Scientist: The target is a bacterial MPN domain-containing protein, and the binder is a 72-residue minibinder.

Target sequence: MKSLPQRVTMDWDFWTIGNEPWKCILDHSVGDYPKEACGILLCPRARPWNITDAYPTRNATSEDAATRYLVDPLEFLQVQKWAEQRELDICGFYHSHPDFSAVPSEYDQEFAWEGYLYLIFSVKDGVFEESRAWRWDAVEERFKEVFSPTTI

Starting binder sequence: RYPGEKKYTNYEEFKKEIKKKYGVEDEEFAETAFEIYLKYFGEVSLDGFMRVMLFLKHHGVSPEYLREVFLQ

Here is the predicted structure of the unmutated complex.
Amino acid sequence: MKSLPQRVTMDWDFWTIGNEPWKCILDHSVGDYPKEACGILLCPRARPWNITDAYPTRNATSEDAATRYLVDPLEFLQVQKWAEQRELDICGFYHSHPDFSAVPSEYDQEFAWEGYLYLIFSVKDGVFEESRAWRWDAVEERFKEVFSPTTI
Amino acid sequence: RYPGEKKYTNYEEFKKEIKKKYGVEDEEFAETAFEIYLKYFGEVSLDGFMRVMLFLKHHGVSPEYLREVFLQ
Repeated sequence: MKSLPQRVTMDWDFWTIGNEPWKCILDHSVGDYPKEACGILLCPRARPWNITDAYPTRNATSEDAATRYLVDPLEFLQVQKWAEQRELDICGFYHSHPDFSAVPSEYDQEFAWEGYLYLIFSVKDGVFEESRAWRWDAVEERFKEVFSPTTI
Repeated sequence: RYPGEKKYTNYEEFKKEIKKKYGVEDEEFAETAFEIYLKYFGEVSLDGFMRVMLFLKHHGVSPEYLREVFLQ
């Protein structure tokens, strides 16, 4: 089951992010180097992929934190409750790639879901390199890059 | 919260709805996720449940793990 039954369908293949959530993700990704940082992206329910908040989560993976991530399930539930009180949705996730490009790995593809935005921050030698955003196409079974005016 | 969104506190009524709309394949997982959501939120919305269920399934957690961590 790799796709959400969609509540909202995007007609446009774009995303946006505010300055505050962007800086939050950047600081987290650089600060956790050389481990993968991860967290939750929040958008207004009526405007999916318009990221207004980012929630840093601890990387709950048991091993290989430099190459894998797991968003803590308890933090996910807490963020979901917080978001519902504010008419926000969890619209995706971010994670960092220490010393790798901002391209989804085989691990990322195995656990991808249609309906979420996946934002990847590449951090090489402790320095931010690039960010790229992706969505899973469950029909074609591959990530497709999603572009933002603020990332051009 | 979304006005007009139906809420559930009974899994059997909810199960019929999710099977009708989405064709749930893993009933043990779905029931466990419903119990977790109900415990944490006091009521279950379809949309909120689908987001939590898909997240938990995405991370490959077992119903046994979910019960040990969230329902004990």

Which part of the target is involved?

Colleague: The modelled site centres on a target helix carrying nonpolar Pro73, Leu74, Phe76 and Leu77, then polar Gln80, Lys81 and Glu84. Nearby lie Leu70, Ile90 and the aromatic Phe93, Phe111, Trp113 and Tyr116. All structures and binding effects here are computed, and only experiments could confirm them.

Scientist: What happens if the binder takes tyrosine 22 to glutamate in helix 1, phenylalanine 41 to asparagine in a loop, and phenylalanine 55 to tyrosine in helix 3?

Colleague: That mutant is predicted to bind more weakly than the start. Neither can be placed reliably on the target, so contacts cannot explain why.

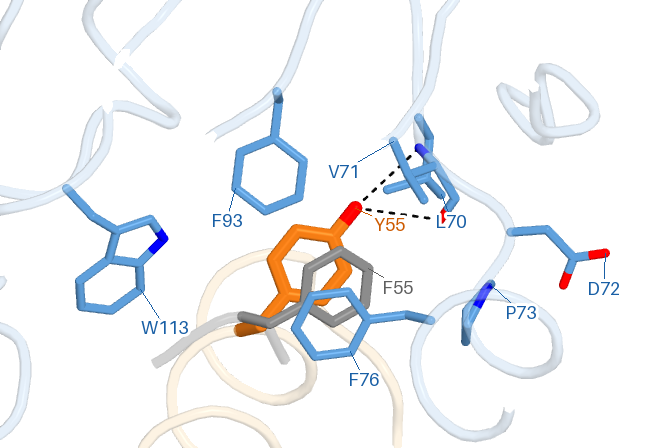
Phenylalanine 55 to tyrosine, with the old side chain gray, the new one orange, and target residues including Phe76, Phe93 and Trp113 blue. Only one of the repeated predictions is pictured each time, with dashes for its possible hydrogen bonds; the text goes by what most predictions agree on, which may be fewer bonds.

Scientist: And tyrosine 22 to leucine, with methionine 50 to leucine and arginine 51 to glutamate in helix 3?

Colleague: The combination is predicted to be damaging. It reverses the charge at position 51, but the binding geometry remains uncertain and no single mutation can be blamed.

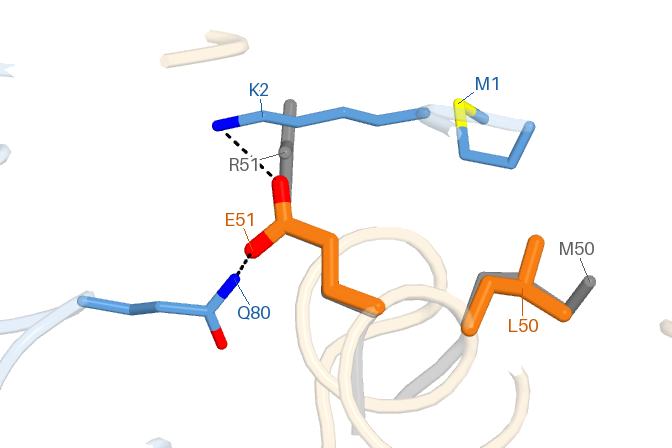
Arginine 51 to glutamate and methionine 50 to leucine near target Met1, Lys2 and Gln80, with the old binder overlaid on the new pose.

Scientist: What about phenylalanine 41 to tyrosine with phenylalanine 55 to leucine?

Colleague: Weaker binding is predicted. One position gains a hydroxyl and the other loses its ring, with no dependable interface to interpret.

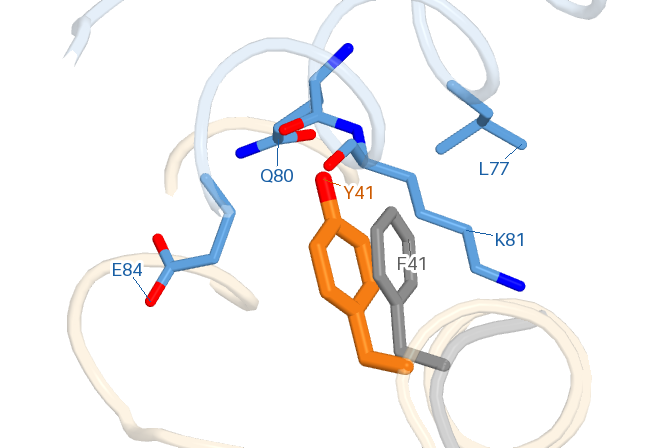
Phenylalanine 41 to tyrosine, with target Leu77, Gln80, Lys81 and Glu84.

Scientist: And phenylalanine 55 to asparagine alone?

Colleague: It is predicted to be damaging. The placement is still unresolved, though a small amide may lack nonpolar bulk that the fold or interface needs.

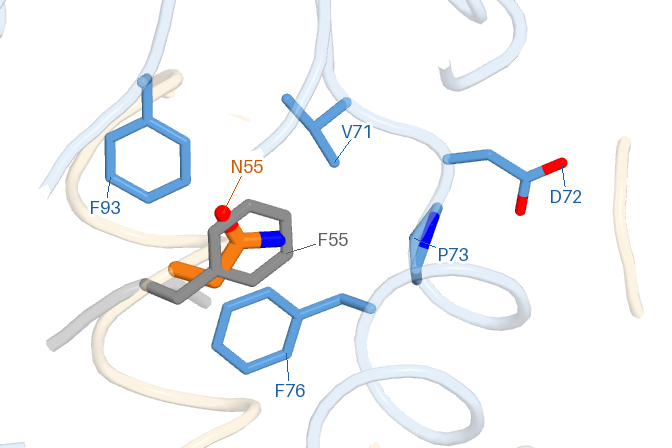
Phenylalanine 55 to asparagine, with target Pro73, Phe76 and Phe93.

Scientist: In helix 2, how do tyrosine 37 to histidine and tyrosine 40 to lysine fare?

Colleague: This mutant is predicted to bind more weakly. Both tyrosines give way to more polar residues, but the model is too uncertain to supply a reason.

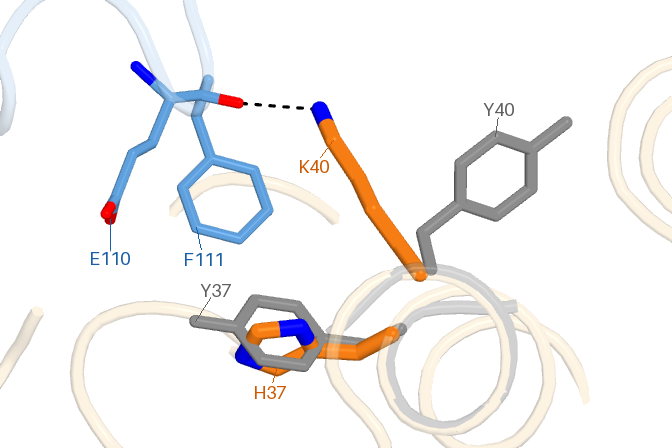
Tyrosine 40 to lysine and tyrosine 37 to histidine near target Glu110 and Phe111, with the old binder superimposed on the new pose.

Scientist: What of tyrosine 2 to leucine in the opening loop, with leucine 54 to isoleucine in helix 3?

Colleague: They are predicted to be tolerated, with little change and still no settled position on the target. The starting design remains the current lead.

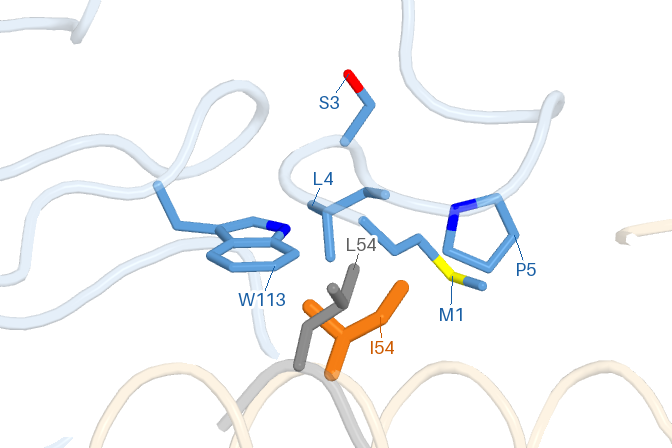
Leucine 54 to isoleucine, with target Met1, Leu4 and Trp113.

Scientist: How about tyrosine 11 to phenylalanine in helix 1 and valine 44 to leucine in the loop before helix 3?

Colleague: This mutant is predicted to bind far more tightly, and it becomes the current lead. The binder now has a credible placement, with its Leu44 against target Leu77, Gln80 and Lys81. Leucine reaches farther than valine, which may let it meet Leu77 and the carbon stems of the polar residues. Binder Phe11 makes no consistent target contact but could act through the fold, so the credit belongs to the pair.

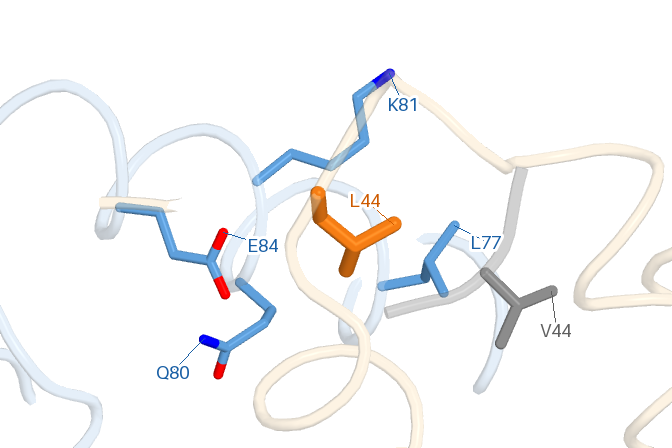
Valine 44 to leucine near target Leu77, Gln80, Lys81 and Glu84, with the old binder overlaid on the new pose.

Scientist: From there, what does leucine 44 to glutamine do?

Colleague: It is predicted to be severely damaging. Glutamine still lies against target Leu77 and Lys81 but loses Gln80. Since the side chains are similar in size, this suggests that the patch favors leucine's nonpolar surface over an amide.

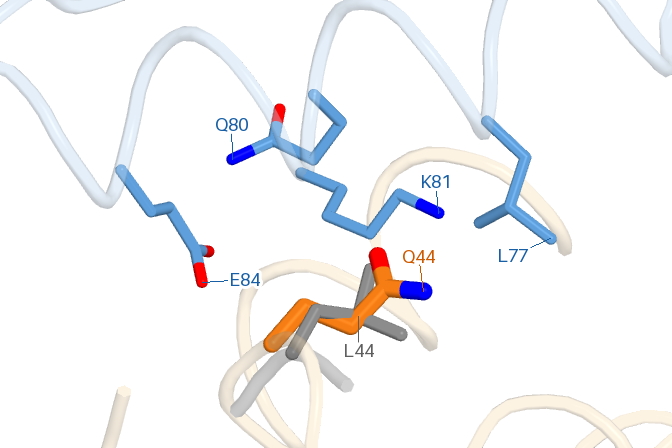
Leucine 44 to glutamine, with target Leu77, Gln80, Lys81 and Glu84.

Scientist: And arginine 51 to histidine together with leucine 54 to isoleucine?

Colleague: Predicted binding is about the same, so the current lead stands. Binder His51 keeps arginine's contact with target Leu4, rests against Tyr116, and hydrogen bonds to Gln80 and Tyr116. Binder Ile54 retains target Trp113 and adds Leu4, while binder His58 reaches target Lys2. The new hydrogen bonds may merely repay the cost of displacing water.

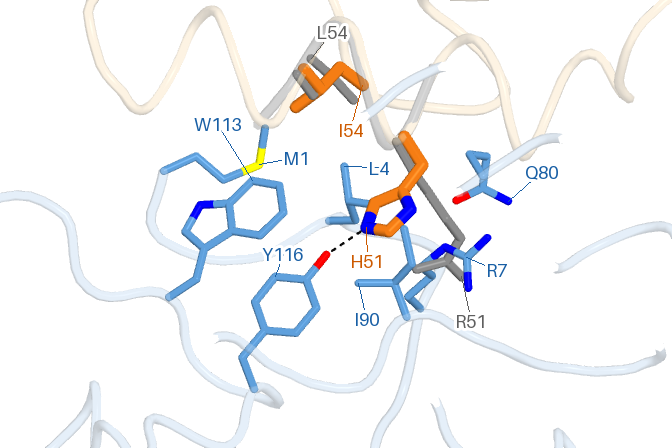
Arginine 51 to histidine and leucine 54 to isoleucine, with target Leu4, Gln80, Trp113 and Tyr116.

Scientist: What about phenylalanine 70 to leucine, in the binder's helix 4?

Colleague: It is predicted to be tolerated, but is not kept. The smaller side chain holds target Pro73 and Leu74 and lets go of Leu77. Elsewhere, binder Tyr65 settles onto target Pro73, and binder His58 meets target Lys2 but loses its hydrogen bond to the Phe111 backbone. These shifts may cancel.

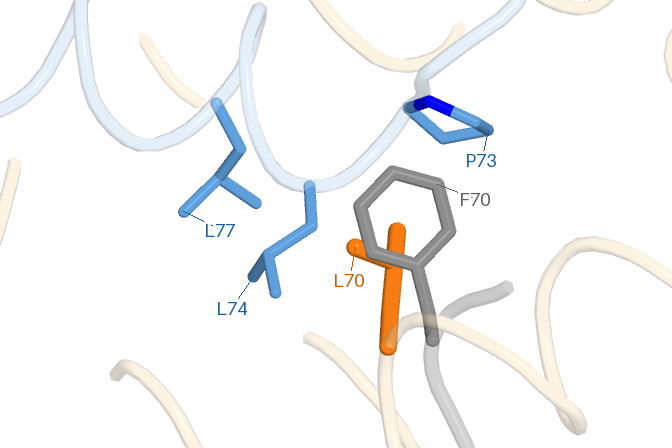
Phenylalanine 70 to leucine, with target Pro73, Leu74 and Leu77.

Scientist: Suppose the mutant has arginine 1 to glutamine at the tip, lysine 21 to asparagine in helix 1, and glycine 48 to alanine in helix 3?

Colleague: The set is predicted to be neutral and is left behind. Position 1 loses a glancing contact with target Gln85, and position 21 stays off the interface. Alanine's methyl sits against target Gln80, where glycine only grazes Gln80 and Glu84. Binder Leu44 loses Gln80, however, while binder Arg51 gains a hydrogen bond to the target's Pro5 backbone.

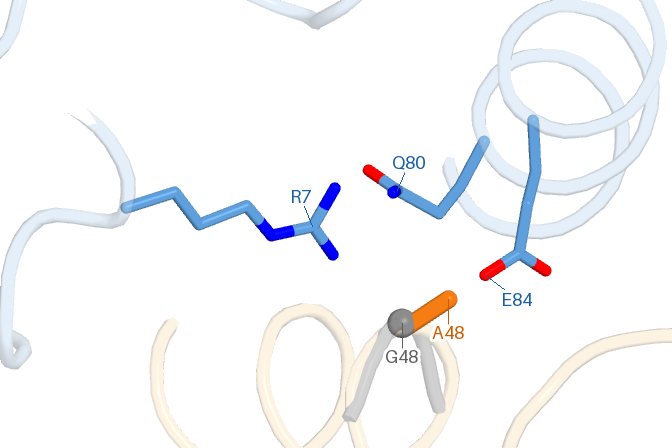
Glycine 48 to alanine, with target Arg7, Gln80 and Glu84.

Scientist: What does lysine 20 to glutamate do in helix 1?

Colleague: It is predicted to be advantageous and joins the current lead. Neither residue makes lasting contact with the target, so contacts do not explain the gain. The charge reversal might suit the binder's own fold or its overall electrostatics.

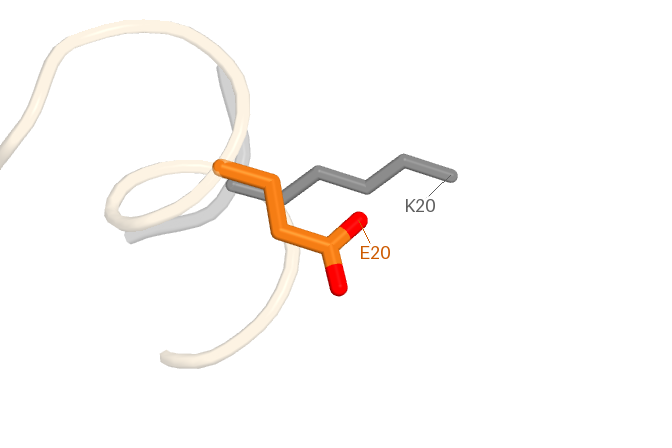
Lysine 20 to glutamate, with no target residue near enough to draw.

Scientist: And next door, lysine 21 to arginine?

Colleague: That is predicted to be tolerated, leaving the current lead unchanged. The position stays positive and off the interface. Binder His58 stops resting against target Phe111, at no evident cost.

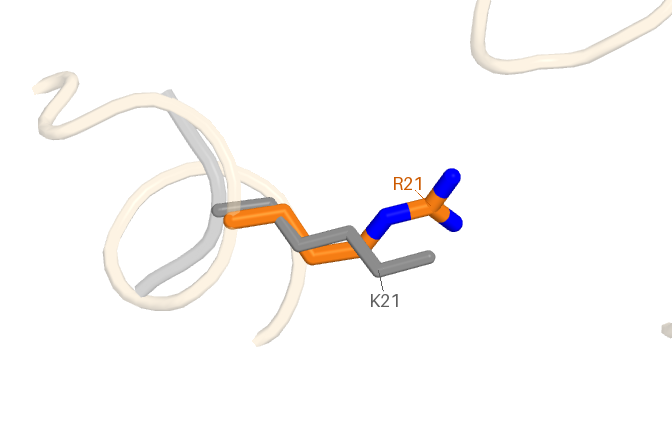
Lysine 21 to arginine, with no target residue within drawing range.

Scientist: How does leucine 54 to proline fare?

Colleague: The mutant is predicted to bind far more weakly. Proline still touches target Trp113, but it lacks the backbone hydrogen a helix relies on and probably distorts helix 3. Consistent with that, binder His58 loses both packing and hydrogen bonding with target Phe111, and binder Val61 leaves target Leu70. New contacts from binder Arg51 to the target's Ile90 backbone and from binder Tyr65 to target Pro73 do not compensate.

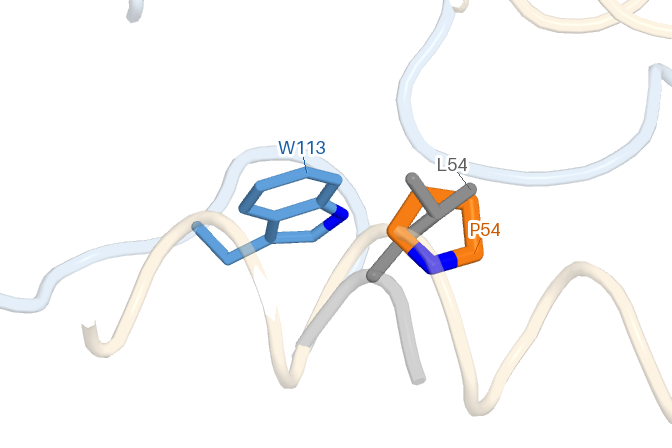
Leucine 54 to proline, with target Trp113.

Scientist: And leucine 54 to phenylalanine?

Colleague: It is predicted to be damaging, though less so than proline. The ring keeps target Trp113 and adds Met1, but binder Leu44 loses target Leu77, and binder Arg51 approaches the target's similarly positive Arg7. Perhaps the bulk shifts the binder, whereas isoleucine, tolerated in the earlier pairs, matches leucine's size.

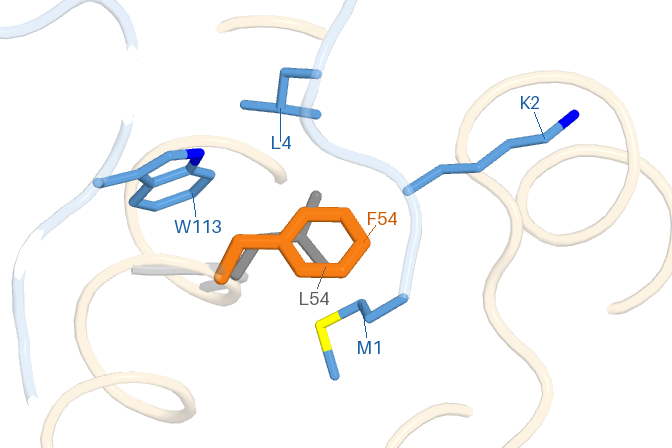
Leucine 54 to phenylalanine, with target Met1, Lys2, Leu4 and Trp113.

Scientist: What about tyrosine 65 to tryptophan in helix 4?

Colleague: Little change in binding is predicted, and the mutation is not kept. Either ring only brushes target Pro73. Binder Val69 gains Pro73 as binder Val61 loses target Leu70. Binder Arg51 again nears target Arg7, so that repulsion alone seems not to be decisive.

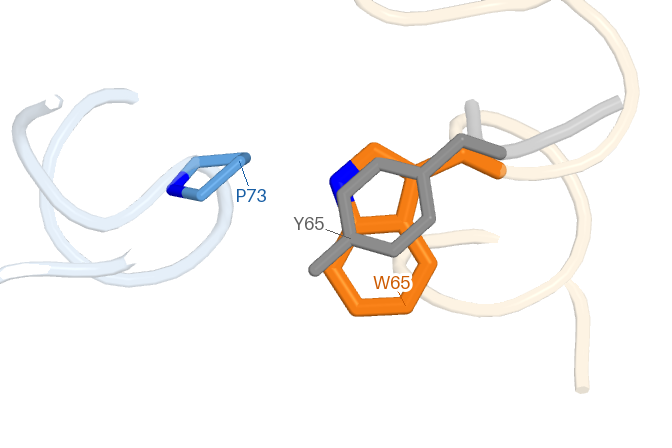
Tyrosine 65 to tryptophan, with target Pro73.

Scientist: What happens with serine 45 to aspartate, in the loop before helix 3, plus glycine 48 to alanine?

Colleague: The pair is predicted to be severely damaging. Binder Ser45 hydrogen bonds to target Glu84 through both backbone and side chain. Aspartate loses those bonds and sets one negative charge beside another, while binder Ala48 presses against target Gln80 and Glu84. Because that alanine is tolerated in another combination, aspartate is the likelier cause, although no mutant isolates it.

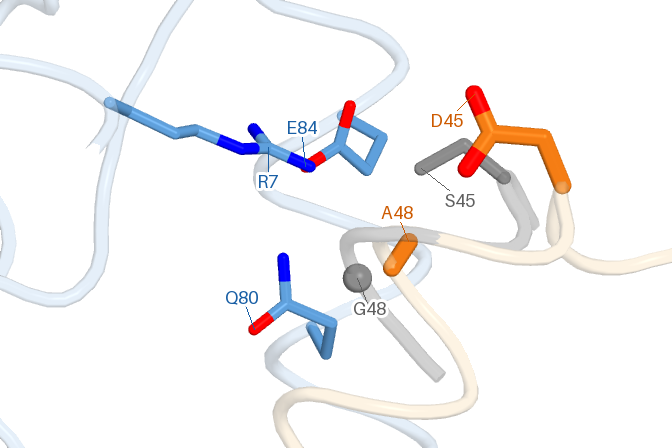
Glycine 48 to alanine and serine 45 to aspartate, with target Arg7, Gln80 and Glu84.

Scientist: And histidine 58 to glutamate in helix 3?

Colleague: It is predicted to bind more weakly. Histidine hydrogen bonds to the target backbone at Phe111 and Ala112 and lies against Phe111 and Trp113. Glutamate keeps only Trp113, plausibly because it has no ring and cannot donate hydrogen bonds to backbone carbonyls. Binder Leu44, Phe55 and His59 also lose target Leu77, Tyr116 and Leu70, respectively.

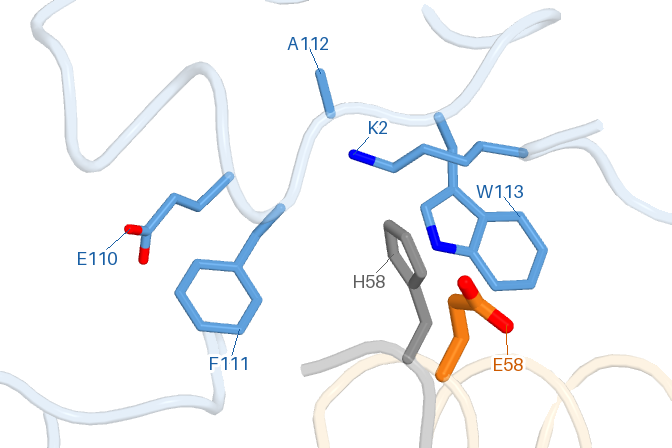
Histidine 58 to glutamate, with target Glu110, Phe111, Ala112 and Trp113.

Scientist: What about arginine 51 to phenylalanine and leucine 56 to tyrosine in helix 3, with valine 61 to lysine in the following loop?

Colleague: Together they are predicted to be advantageous, and this mutant becomes the current lead. Binder Phe51 exchanges arginine's contact with target Leu4 for Phe76, Ile90, Trp113 and Tyr116, a largely nonpolar setting that should suit a ring. Binder Tyr56 keeps target Pro73, adds Leu70 and Phe76, and hydrogen bonds to the backbone of Val71 and Asp72. Binder Lys61 only skims target Leu70, which valine contacts more fully.

Elsewhere, binder Tyr65 and Val69 settle onto target Pro73, binder His58 trades its hydrogen bond to target Ala112 for one to Trp113, and binder Phe55 loses target Tyr116. The new rings offer a plausible explanation, but the mutations' separate contributions are unknown.

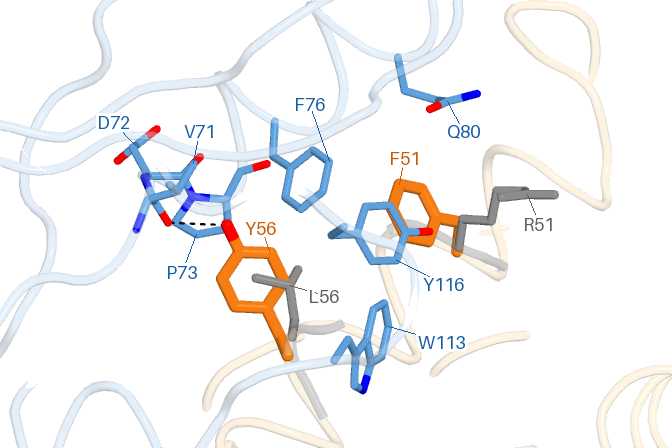
Leucine 56 to tyrosine and arginine 51 to phenylalanine, with target Val71, Asp72, Pro73, Phe76, Trp113 and Tyr116.

Scientist: Which design is best overall?

Colleague: That one, which has a confidently modelled interface and is predicted to bind far more tightly than the start. It carries forward Phe11, Glu20, Leu44, Phe51, Tyr56 and Lys61.

Final binder sequence: RYPGEKKYTNFEEFKKEIKEKYGVEDEEFAETAFEIYLKYFGELSLDGFMFVMLFYKHHGKSPEYLREVFLQ

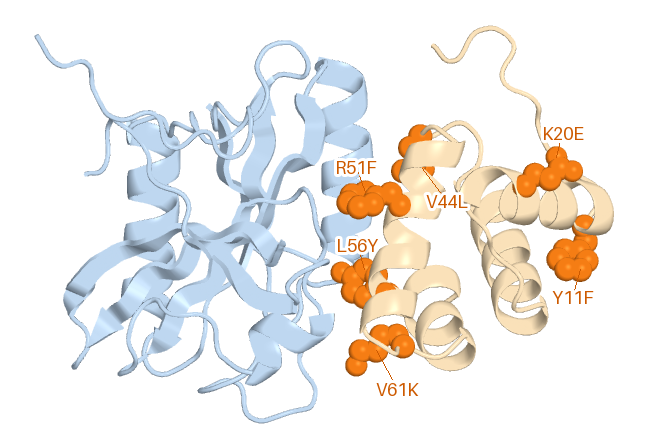
The whole final complex, with the target pale blue, the binder pale orange, and side chains that differ from the start as orange spheres.

Scientist: So what does this target want from a binder?

Colleague: The predictions favor a nonpolar centre edged with hydrogen bonds. Aromatic residues at binder positions 51, 55 and 56 gather around target Phe76, with Phe51 and Phe55 also reaching Trp113 and Tyr56 bonding to the target backbone. Binder Tyr40, Val52, Tyr65, Val69 and Phe70 cover the target helix from Pro73 to Gln80, and leucine also serves at binder position 70.

At one edge, the models favor leucine at 44 and serine at 45, the latter bonding to target Glu84 alongside binder Tyr2, while binder Glu43 forms a salt bridge with target Lys81. At the other, they favor histidine at 58 against target Phe111 and Trp113, and leucine or isoleucine at 54. Away from the interface, they prefer glutamate to lysine at 20.

They argue against glutamine at 44, proline or phenylalanine at 54, asparagine at 55, glutamate at 58, and probably a negative charge at 45 facing target Glu84.